# An antibody Fv against a PadR-family domain

The target was the N-terminal domain-containing protein of a PadR transcription regulator from the Bacteroidota/Chlorobiota group. The site centred on a helix and the strand leading into it, a surface mixing charged and hydrophobic side chains.

Target sequence: MPLITRTEEIILTAIIILKGNAYGITIRDYIKKVTGEEWSFANIYDPLNKLTQKEYVRKIEGEPTPERGGRRKILYEITKDGMLALKEIQEVNKTILFDLQNTAFGKL

Starting Fv: VH: QVQLVQSGAEVKKPGSSVKVSCKASGGTLSNYIISWVRQAPGQGLEWMGGIRPNRGTANYAQKFQGRVTITADESTSTAYMELSSLRSEDTAVYYCARDLARTLTDMDIWGQGTMVTVSS VL: DIQMTQSPSTLSASVGDRVTITCRASRDILVVSAWYQQKPGKAPKLLIYLDILLQSGVPSRFSGSGSGTEFTLTISSLQPDDFATYYCQQERKDSLITFGGGTKVEIK

The two are predicted to dock like this:
């Protein structure tokens, strides 16, 4: 399987941190907290849909709330395969950083 | 509330086979992974294999390949584990356990266990 | 194949102690881990899954961590109900599962 993208990595991480309270609004808020950027809902839902198709996350209907006009939120949970994909890209990132630190560029 | 109810204790002779059943009560097996885990007296847990109903195939630990057959019947919400060519070291409690294939949990619901005693 | 070394095999502790149990894979293969508690005559009970996530109904004094090939279960303040045997589990991408040898936590 191909490595996940940087965007997918950030979203999977958000889903883990949010511990069962991960939906569009909370994911966006987490991303803004850690990156300083306000992502559009399209930039959040497009990668969520791809992660769902890969079975790296799953959708769960949450409870209706008065704030949402009685509509149920769609919650996201990471799967075992999603966690393994996240661990894989994190190992690649460690290798890249180690290699950079041992070159002329990394010793500036 | 989903419960896994296993068939009763068995006493078997060496060389024979045993088939243990595991029925889901208050739910179905259609979206779950069912694993079989055994525990010999005073020993640790040993995974034997599992079945993915949505994929129609079972995976087995190498130690049991060729001796164990794991099946599931979704219409009756029952899984089965059959172990052939029994030896005295197969004396153990055999558990079935459920893993939600679409959730984050591992083996969150366990059957009560089935004692299988292999003696001459 | 992966060998799992769980240590210690037996641990003597007093109520209130901080207890740490370690599970180590023999090779650097990507896995997800889980932890189970078992009392005599009972089926195992899931405590921690996906390395770090607490199963519903499990007290917050239990926590999990993992990095590379090493996974830990920590009980921050041991209670009388916690004297039991603990097992680590790991699952590979191909859905093969391996248990550690177990750690019996006894009254000192």
């Amino acid at each position: 399987m191909p490595l996940i993208t940087r965007t997918e990595e950030i979203i999977l991480t958000a889903i883990i941190i949010l511990k069962g309270n991960a939906y569009g609004i909370t994911i966006r808020d987490y991303i803004k907290k850690v990156t300083g950027e306000e992502w559009s809902f399209a930039n959040i839902y497009d990668p969520l849909n791809k992660l769902t198709q890969k079975e790296y996350v799953r959708k769960i209907e949450g409870e209706p709330t008065p704030e949402r006009g009685g509509r149920r939120k769609i919650l996201y949970e990471i799967t075992k395969d999603g966690m393994l994909a996240l661990k894989e890209i994190q190992e690649v990132n460690k290798t890249i950083l180690f290699d950079l630190q041992n070159t002329a560029f990394g010793k500036l | 509330q989903v419960q896994l109810v296993q068939s009763g204790a068995e006493v078997k002779k060496p060389g024979s086979s045993v088939k243990v059943s595991c029925k889901a009560s208050g739910g179905t097996l259609s979206n779950y992974i069912i694993s079989w885990v055994r525990q010999a007296p005073g020993q640790g847990l040993e995974w034997m294999g599992g079945i993915r109903p949505n994929r129609g195939t079972a995976n087995y630990a190498q130690k049991f390949q060729g001796r164990v057959t794991i099946t599931a019947d979704e219409s009756t919400s029952t899984a089965y584990m059959e172990l052939s060519s029994l030896r005295s070291e197969d004396t153990a409690v055999y558990y079935c356990a459920r893993d939600l294939a679409r959730t984050l949990t591992d083996m969150d619901i366990w059957g009560q266990g089935t004692m299988v005693t292999v003696s001459s | 194949d992966i060998q799992m070394t769980q240590s210690p095999s037996t641990l003597s502790a007093s109520v209130g102690d901080r207890v740490t149990i370690t599970c180590r894979a023999s090779r650097d293969i990507l896995v997800v881990s889980a932890w189970y508690q078992q009392k005599p005559g009972k089926a195992p009970k899931l405590l921690i899954y996906l390395d770090i996530l607490l199963q519903s109904g499990v007290p917050s004094r239990f926590s999990g961590s993992g990095s590379g090939t090493e996974f830990t279960l920590t009980i921050s303040s041991l209670q009388p109900d916690d004297f039991a045997t603990y097992y680590c589990q790991q699952e590979r991408k191909d859905s093969l599962i391996t248990f550690g040898g177990g750690t019996k936590v006894e009254i000192k």

Residues are numbered sequentially along each chain, not by an antibody scheme. All structures and binding effects here were computed and would need confirming at the bench.

In the starting model, target K80 formed salt bridges with VH D99, VH D106 and VL E91, and lay against VL V32 and VL L50. VL D51 paired with target K87, while VH L104 covered target E77, I78 and T79. Each variant was built on the reference, meaning the best design up to that point.

## CDR-H3 and the light chain along the helix

With VH T103L + VH L104V + VL R92T in place, the Fv was predicted to outbind the starting design. VH T103 had only grazed target R58 and E77, whereas the leucine made a main-chain-to-main-chain hydrogen bond with target K80. The smaller VH V104 kept target E77 but gave up I78 and T79. VL 92 stayed marginal to target L84, and VL K93 lost its packing there. The new bond suggested a better-seated CDR-H3, though no single change could take the credit. This variant became the reference.

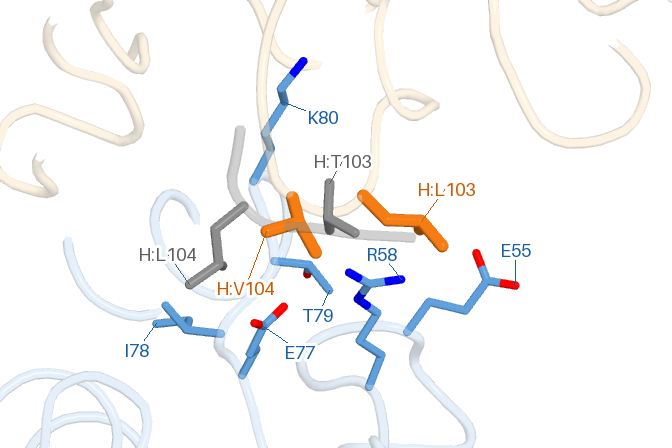
VH L104V and VH T103L near target R58 and E77 to K80, with old side chains gray, new ones orange and target residues blue. Only one of the repeated predictions is pictured each time, with dashes for its possible hydrogen bonds; some don't hold up in repeat predictions, and the text doesn't count them.

For VH T105I + VH D106E + VL L50F, the predicted advantage went to the reference by a wide margin. VH T105 had made a backbone hydrogen bond to target K80, VH D106 had paired with its charge, and VL L50 had rested on target K80 and M83. The variant could not be placed reliably. All three side chains grew, so crowding around the lysine was plausible.

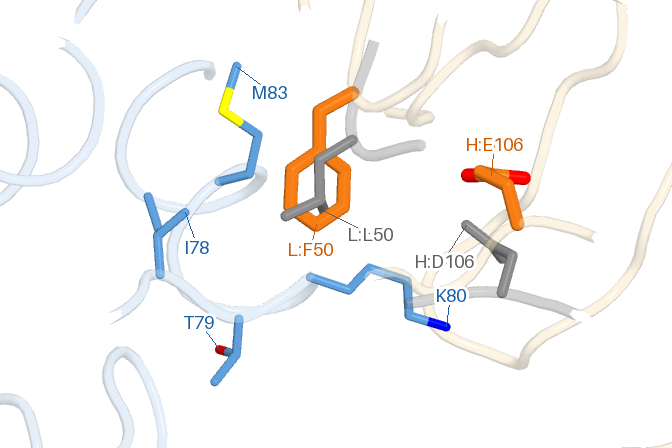
VL L50F and VH D106E with target I78, T79, K80 and M83.

VL V31T alone gave a predicted binder comparable to the reference, which was kept. Both residues made the same backbone hydrogen bond to target K87. Threonine has nearly the shape of valine, and its hydroxyl apparently added little.

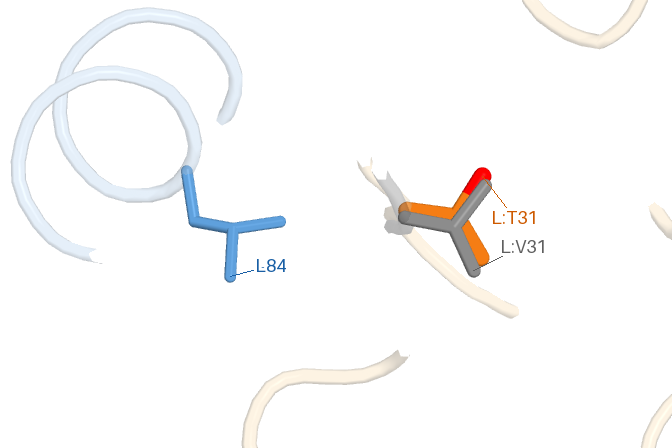
VL V31T beside target L84.

VH T105D + VL V31W + VL L50E produced a far looser predicted binder than the reference. The original residues had supplied backbone bonds to target K80 and K87 and packing against K80 and M83; the variant had no trustworthy binding mode. A bulky indole, or a carboxylate in place of a packed leucine, could each have been costly.

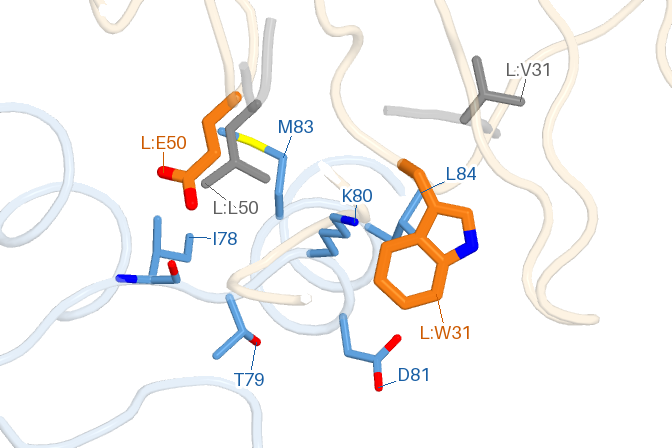
VL V31W and VL L50E, laid onto the earlier design's pose, near target K80, M83 and L84.

With VH R102H + VL V31T + VL K93R, the Fv appeared in the model to match the reference. VL R93 turned a glancing contact with target L84 into real packing and formed a salt bridge with target E88. VH H102 brushed target T79 to D81, where the arginine had made no lasting contact. VH L103 gained target R58, and VL T31 kept the backbone bond. The extra contacts brought no net gain, perhaps because exposed salt bridges often barely repay their desolvation, and the changes were dropped.

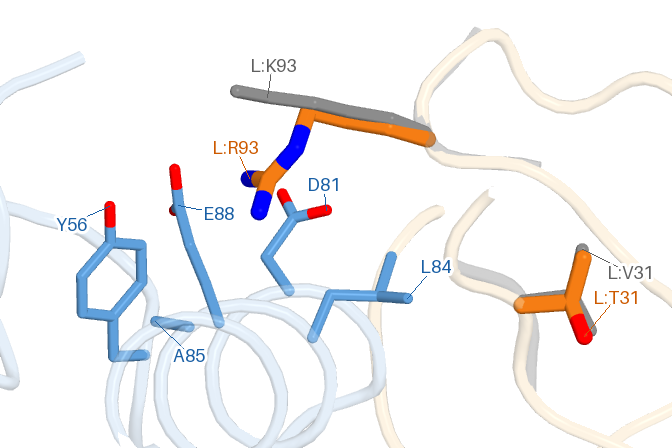
VL K93R and VL V31T near target D81, L84 and E88.

VH D99F + VH D106T + VL L50M left the reference with a large predicted advantage. The variant removed both heavy-chain carboxylates from target K80 and replaced the leucine lying against K80 and M83 with a more flexible chain. Its position on the target was too uncertain to say which change mattered.

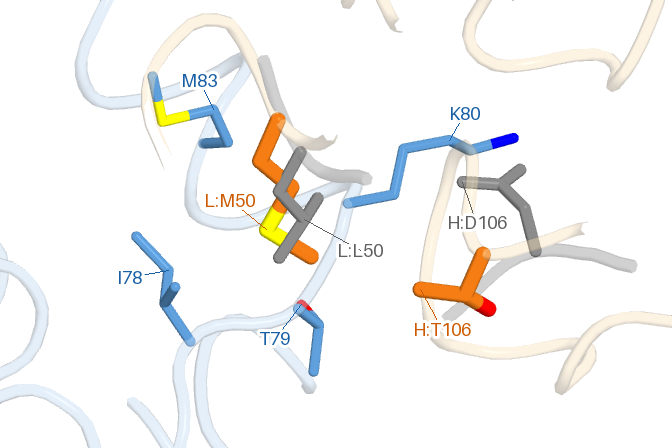
VL L50M and VH D106T with target I78, T79, K80 and M83.

## CDR-L3 and the tip of CDR-H3

VL S95G gave a much weaker predicted binder than the reference, with no dependable placement. The serine had made no persistent target contact, so the contacts did not explain this. Glycine may have loosened CDR-L3, but that was a guess.

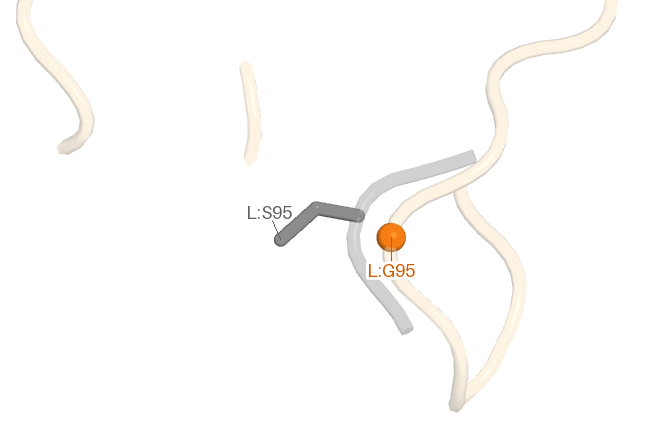
VL S95G laid onto the earlier design's pose, with no target residue close enough to draw.

The Fv carrying VH L103H + VL L50R + VL E91D was also predicted to bind far more loosely than the reference. All three original residues had engaged target K80: VH L103 through its backbone, VL L50 by packing, and VL E91 by packing and a salt bridge. No reliable complex emerged. Putting an arginine beside the lysine while shortening its acidic partner would be expected to hurt. Every variant that replaced VL L50 had now fared badly, though always with other changes present.

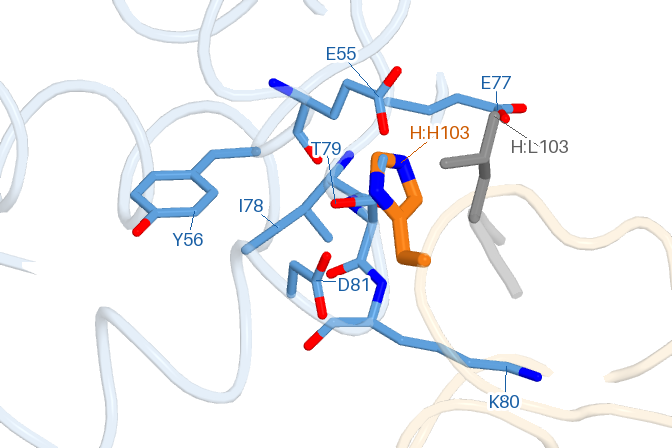
VH L103H, laid onto the earlier design's pose, near target E55 and E77 to D81.

With VH L103H + VH D106N + VL V32I, predicted binding matched the reference, which stayed. The histidine leaned on target R58 in place of the leucine's backbone bond to K80. VH N106 lost the salt bridge and only skimmed target K80, while VL I32 covered target K80, M83 and L84 as valine had. Histidine at VH 103 was therefore tolerable in this company, and the charge at VH 106 looked dispensable.

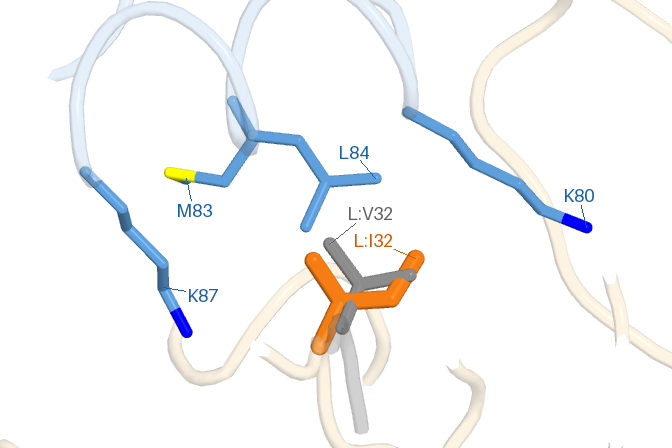
VL V32I against target K80, M83, L84 and K87.

VH V104A + VH T105E + VL I52L against the reference was a predicted tie, and was not kept. VH A104 lost target E77 and merely brushed K80, and VH E105 lost the backbone bond to target K80. Meanwhile, VL L52 firmed up a faint contact with target I16, and VL K93 regained target L84. Light-chain gains may have offset heavy-chain losses.

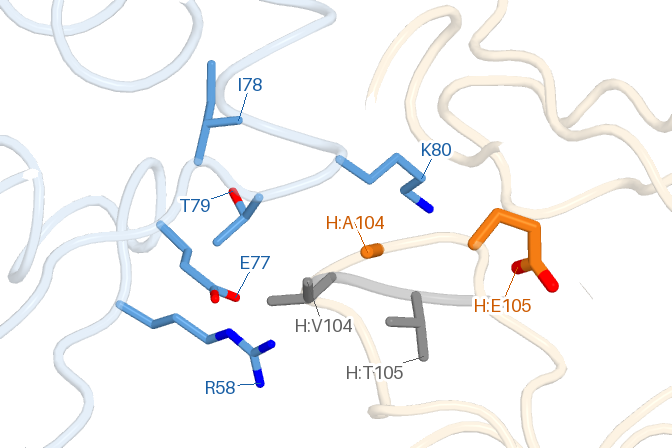
VH V104A and VH T105E near target R58 and E77 to K80.

## The surroundings of K80 and the strand beside it

VH N54S + VH D106A + VL V31T gave a stronger predicted binder and became the reference. VH 54 was off the interface before and after, and VL T31 preserved the backbone bond to target K87. Target K80 lost its salt bridges to both VH 106 and VH D99, but gained backbone hydrogen bonds from VL T92 and VL K93, and the latter also settled on target L84. Removing the aspartate may have freed the lysine to engage CDR-L3, although asparagine there had come with no gain and alanine was never tested alone.

In this new model, VL S95 also hydrogen-bonded to target K80. In CDR-H3, VH R102 paired with target E55, VH L103 lay on target E55 and T79, and VH V104 on target R58.

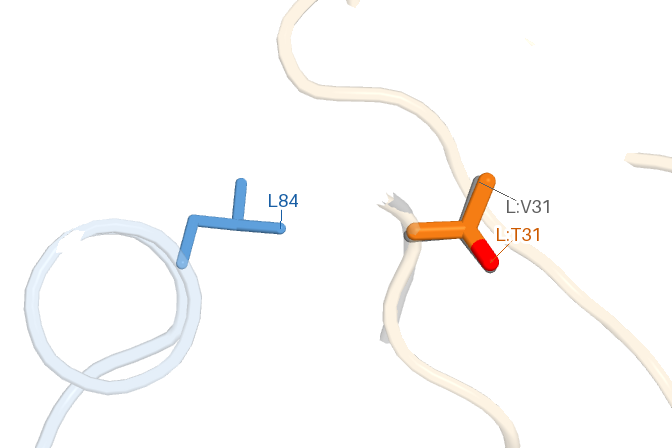
VL V31T next to target L84.

VH R102H + VH L103K + VL T92I yielded a far looser predicted binder than the reference. VH K103 kept the leucine's contacts and added salt bridges to target E55 and D81, but VH H102 lost the arginine's bridge to E55. VL I92 left the interface, the bonds from VL 92, K93 and S95 to target K80 all disappeared, and VL K93 came off target L84. New surface ion pairs apparently could not make up for the loss of the CDR-L3 network.

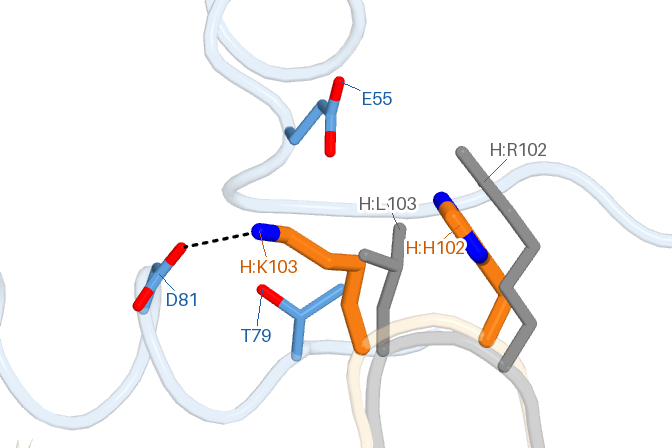
VH L103K and VH R102H with target E55, T79 and D81.

With VH V104I alone, the Fv was predicted to fall far short of the reference. Isoleucine still contacted target R58, and VH T105 gained packing against target K80. However, VL E91 lost its packing on the lysine, and VL T92 and K93 lost their backbone bonds to it. One extra methyl group seemed enough to shift the fit and disturb CDR-L3.

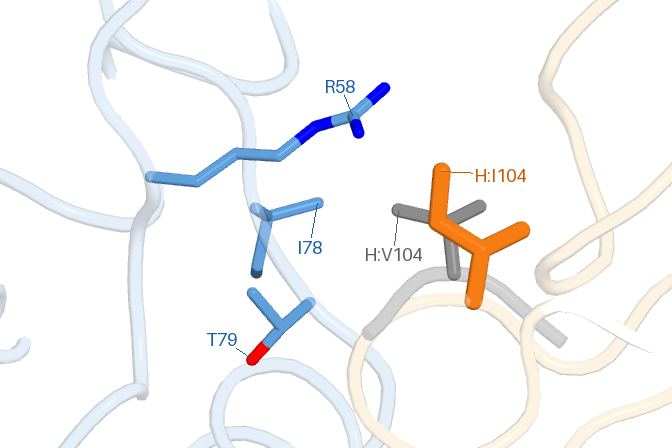
VH V104I near target R58, I78 and T79.

For VH A101N against the reference, the predicted advantage went to the variant, which became the new reference. Alanine had scarcely reached target R58, whereas asparagine packed against it, with no other contacts changing. A neutral amide plausibly suited an arginine, adding surface without bringing a like charge.

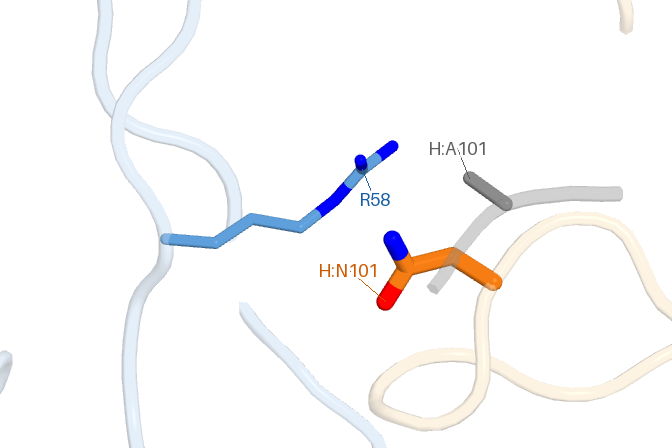
VH A101N beside target R58.

## The loops at the rim

VH I33V gave a predicted binder comparable to the reference and was not retained. Neither side chain at this CDR-H1 position made lasting contact with the target, consistent with the lack of effect.

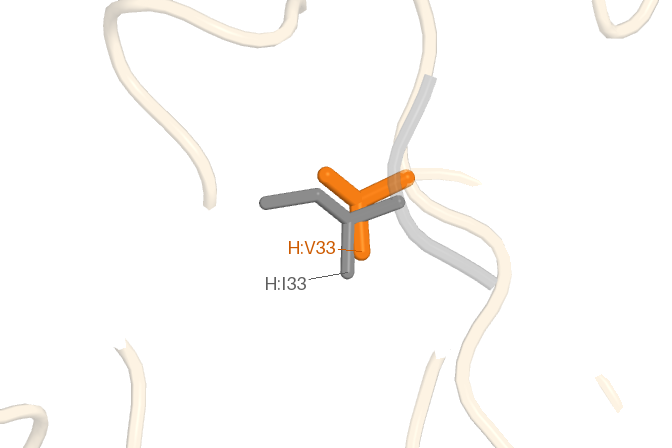
VH I33V, with no target residue near enough to be shown.

VL S95G, on the current reference, was predicted to bind about as tightly and was not adopted. The serine's hydrogen bond to target K80 gave way to a faint contact. The same change had been very damaging earlier, when the serine had no steady contact at all. Perhaps the neighbouring backbone bonds now held CDR-L3 in place; either way, its effect depended on the background.

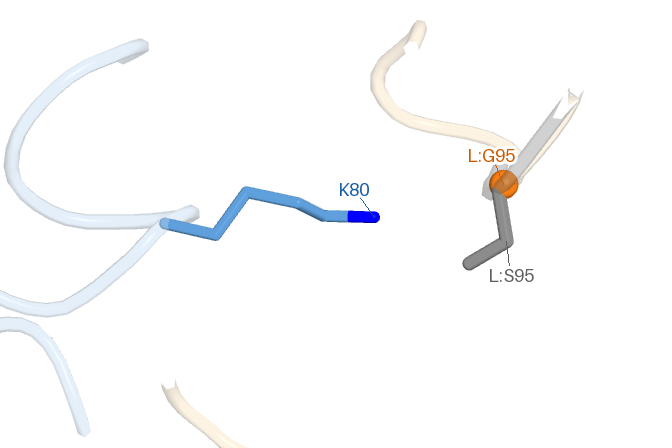
VL S95G beside target K80.

With VH D108A + VL L53I + VL S95G, the Fv was predicted to underperform the reference. VH 108 made no target contact either way, and VL G95 again lost the bond to target K80. VL I53 gave up the leucine's packing on target E77 and only grazed I78. CDR-H3 also rearranged: VH N101 traded packing on target R58 for a backbone bond, VH V104 lost R58, and VH R102 switched from target E55 to E77, close to the positive charge of R58. Since the glycine alone was neutral, the other changes probably contributed.

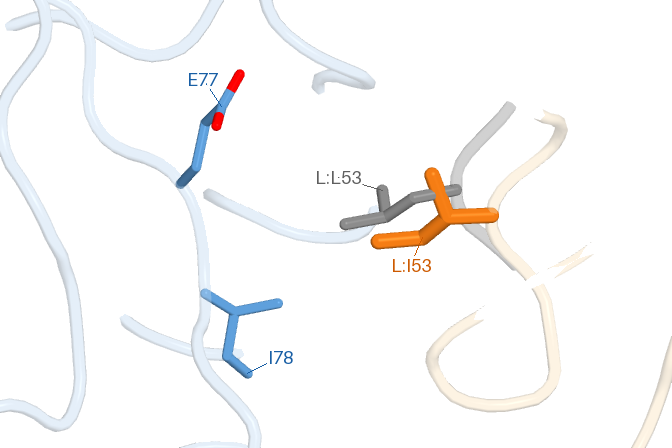
VL L53I with target E77 and I78.

## The interface as a whole

The best design carried VH N54S + A101N + T103L + L104V + D106A and VL V31T + R92T. It was predicted to bind far better than the start, with moderate confidence in the modelled interface.

Final Fv: VH: QVQLVQSGAEVKKPGSSVKVSCKASGGTLSNYIISWVRQAPGQGLEWMGGIRPSRGTANYAQKFQGRVTITADESTSTAYMELSSLRSEDTAVYYCARDLNRLVTAMDIWGQGTMVTVSS VL: DIQMTQSPSTLSASVGDRVTITCRASRDILTVSAWYQQKPGKAPKLLIYLDILLQSGVPSRFSGSGSGTEFTLTISSLQPDDFATYYCQQETKDSLITFGGGTKVEIK

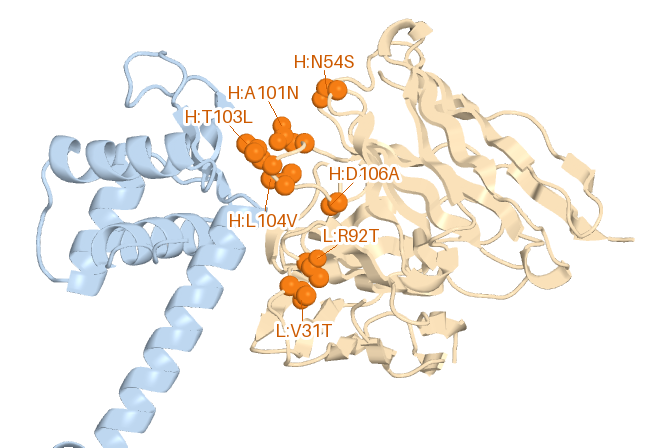
The final complex, with the target pale blue, the binder pale orange and side chains that differ from the start as orange spheres.

The predictions favored a binder organised around target K80. It was met by a glutamate at VL 91, backbone bonds from VL T92, VL K93 and VH L103, and aliphatic packing from VL V32 and L50. An acid at VH 106 was unnecessary, and the serine bond from VL 95 was expendable in the final background.

Along the helix, the models kept hydrophobic VL L30 and V32 against target M83 to E88, aspartate at VL 51 for target K87, and either valine or threonine at VL 31. On the other side, they favored asparagine at VH 101 and a compact valine at VH 104 against target R58, with VH R102 paired to target E55. VL Y49 and L53 met target E77, and VL I52 reached target I16.

The predictions argued against added bulk at VH 104 and against trading the CDR-L3 backbone bonds for exposed salt bridges. They also counselled caution in replacing VL L50, although that position was never tested alone.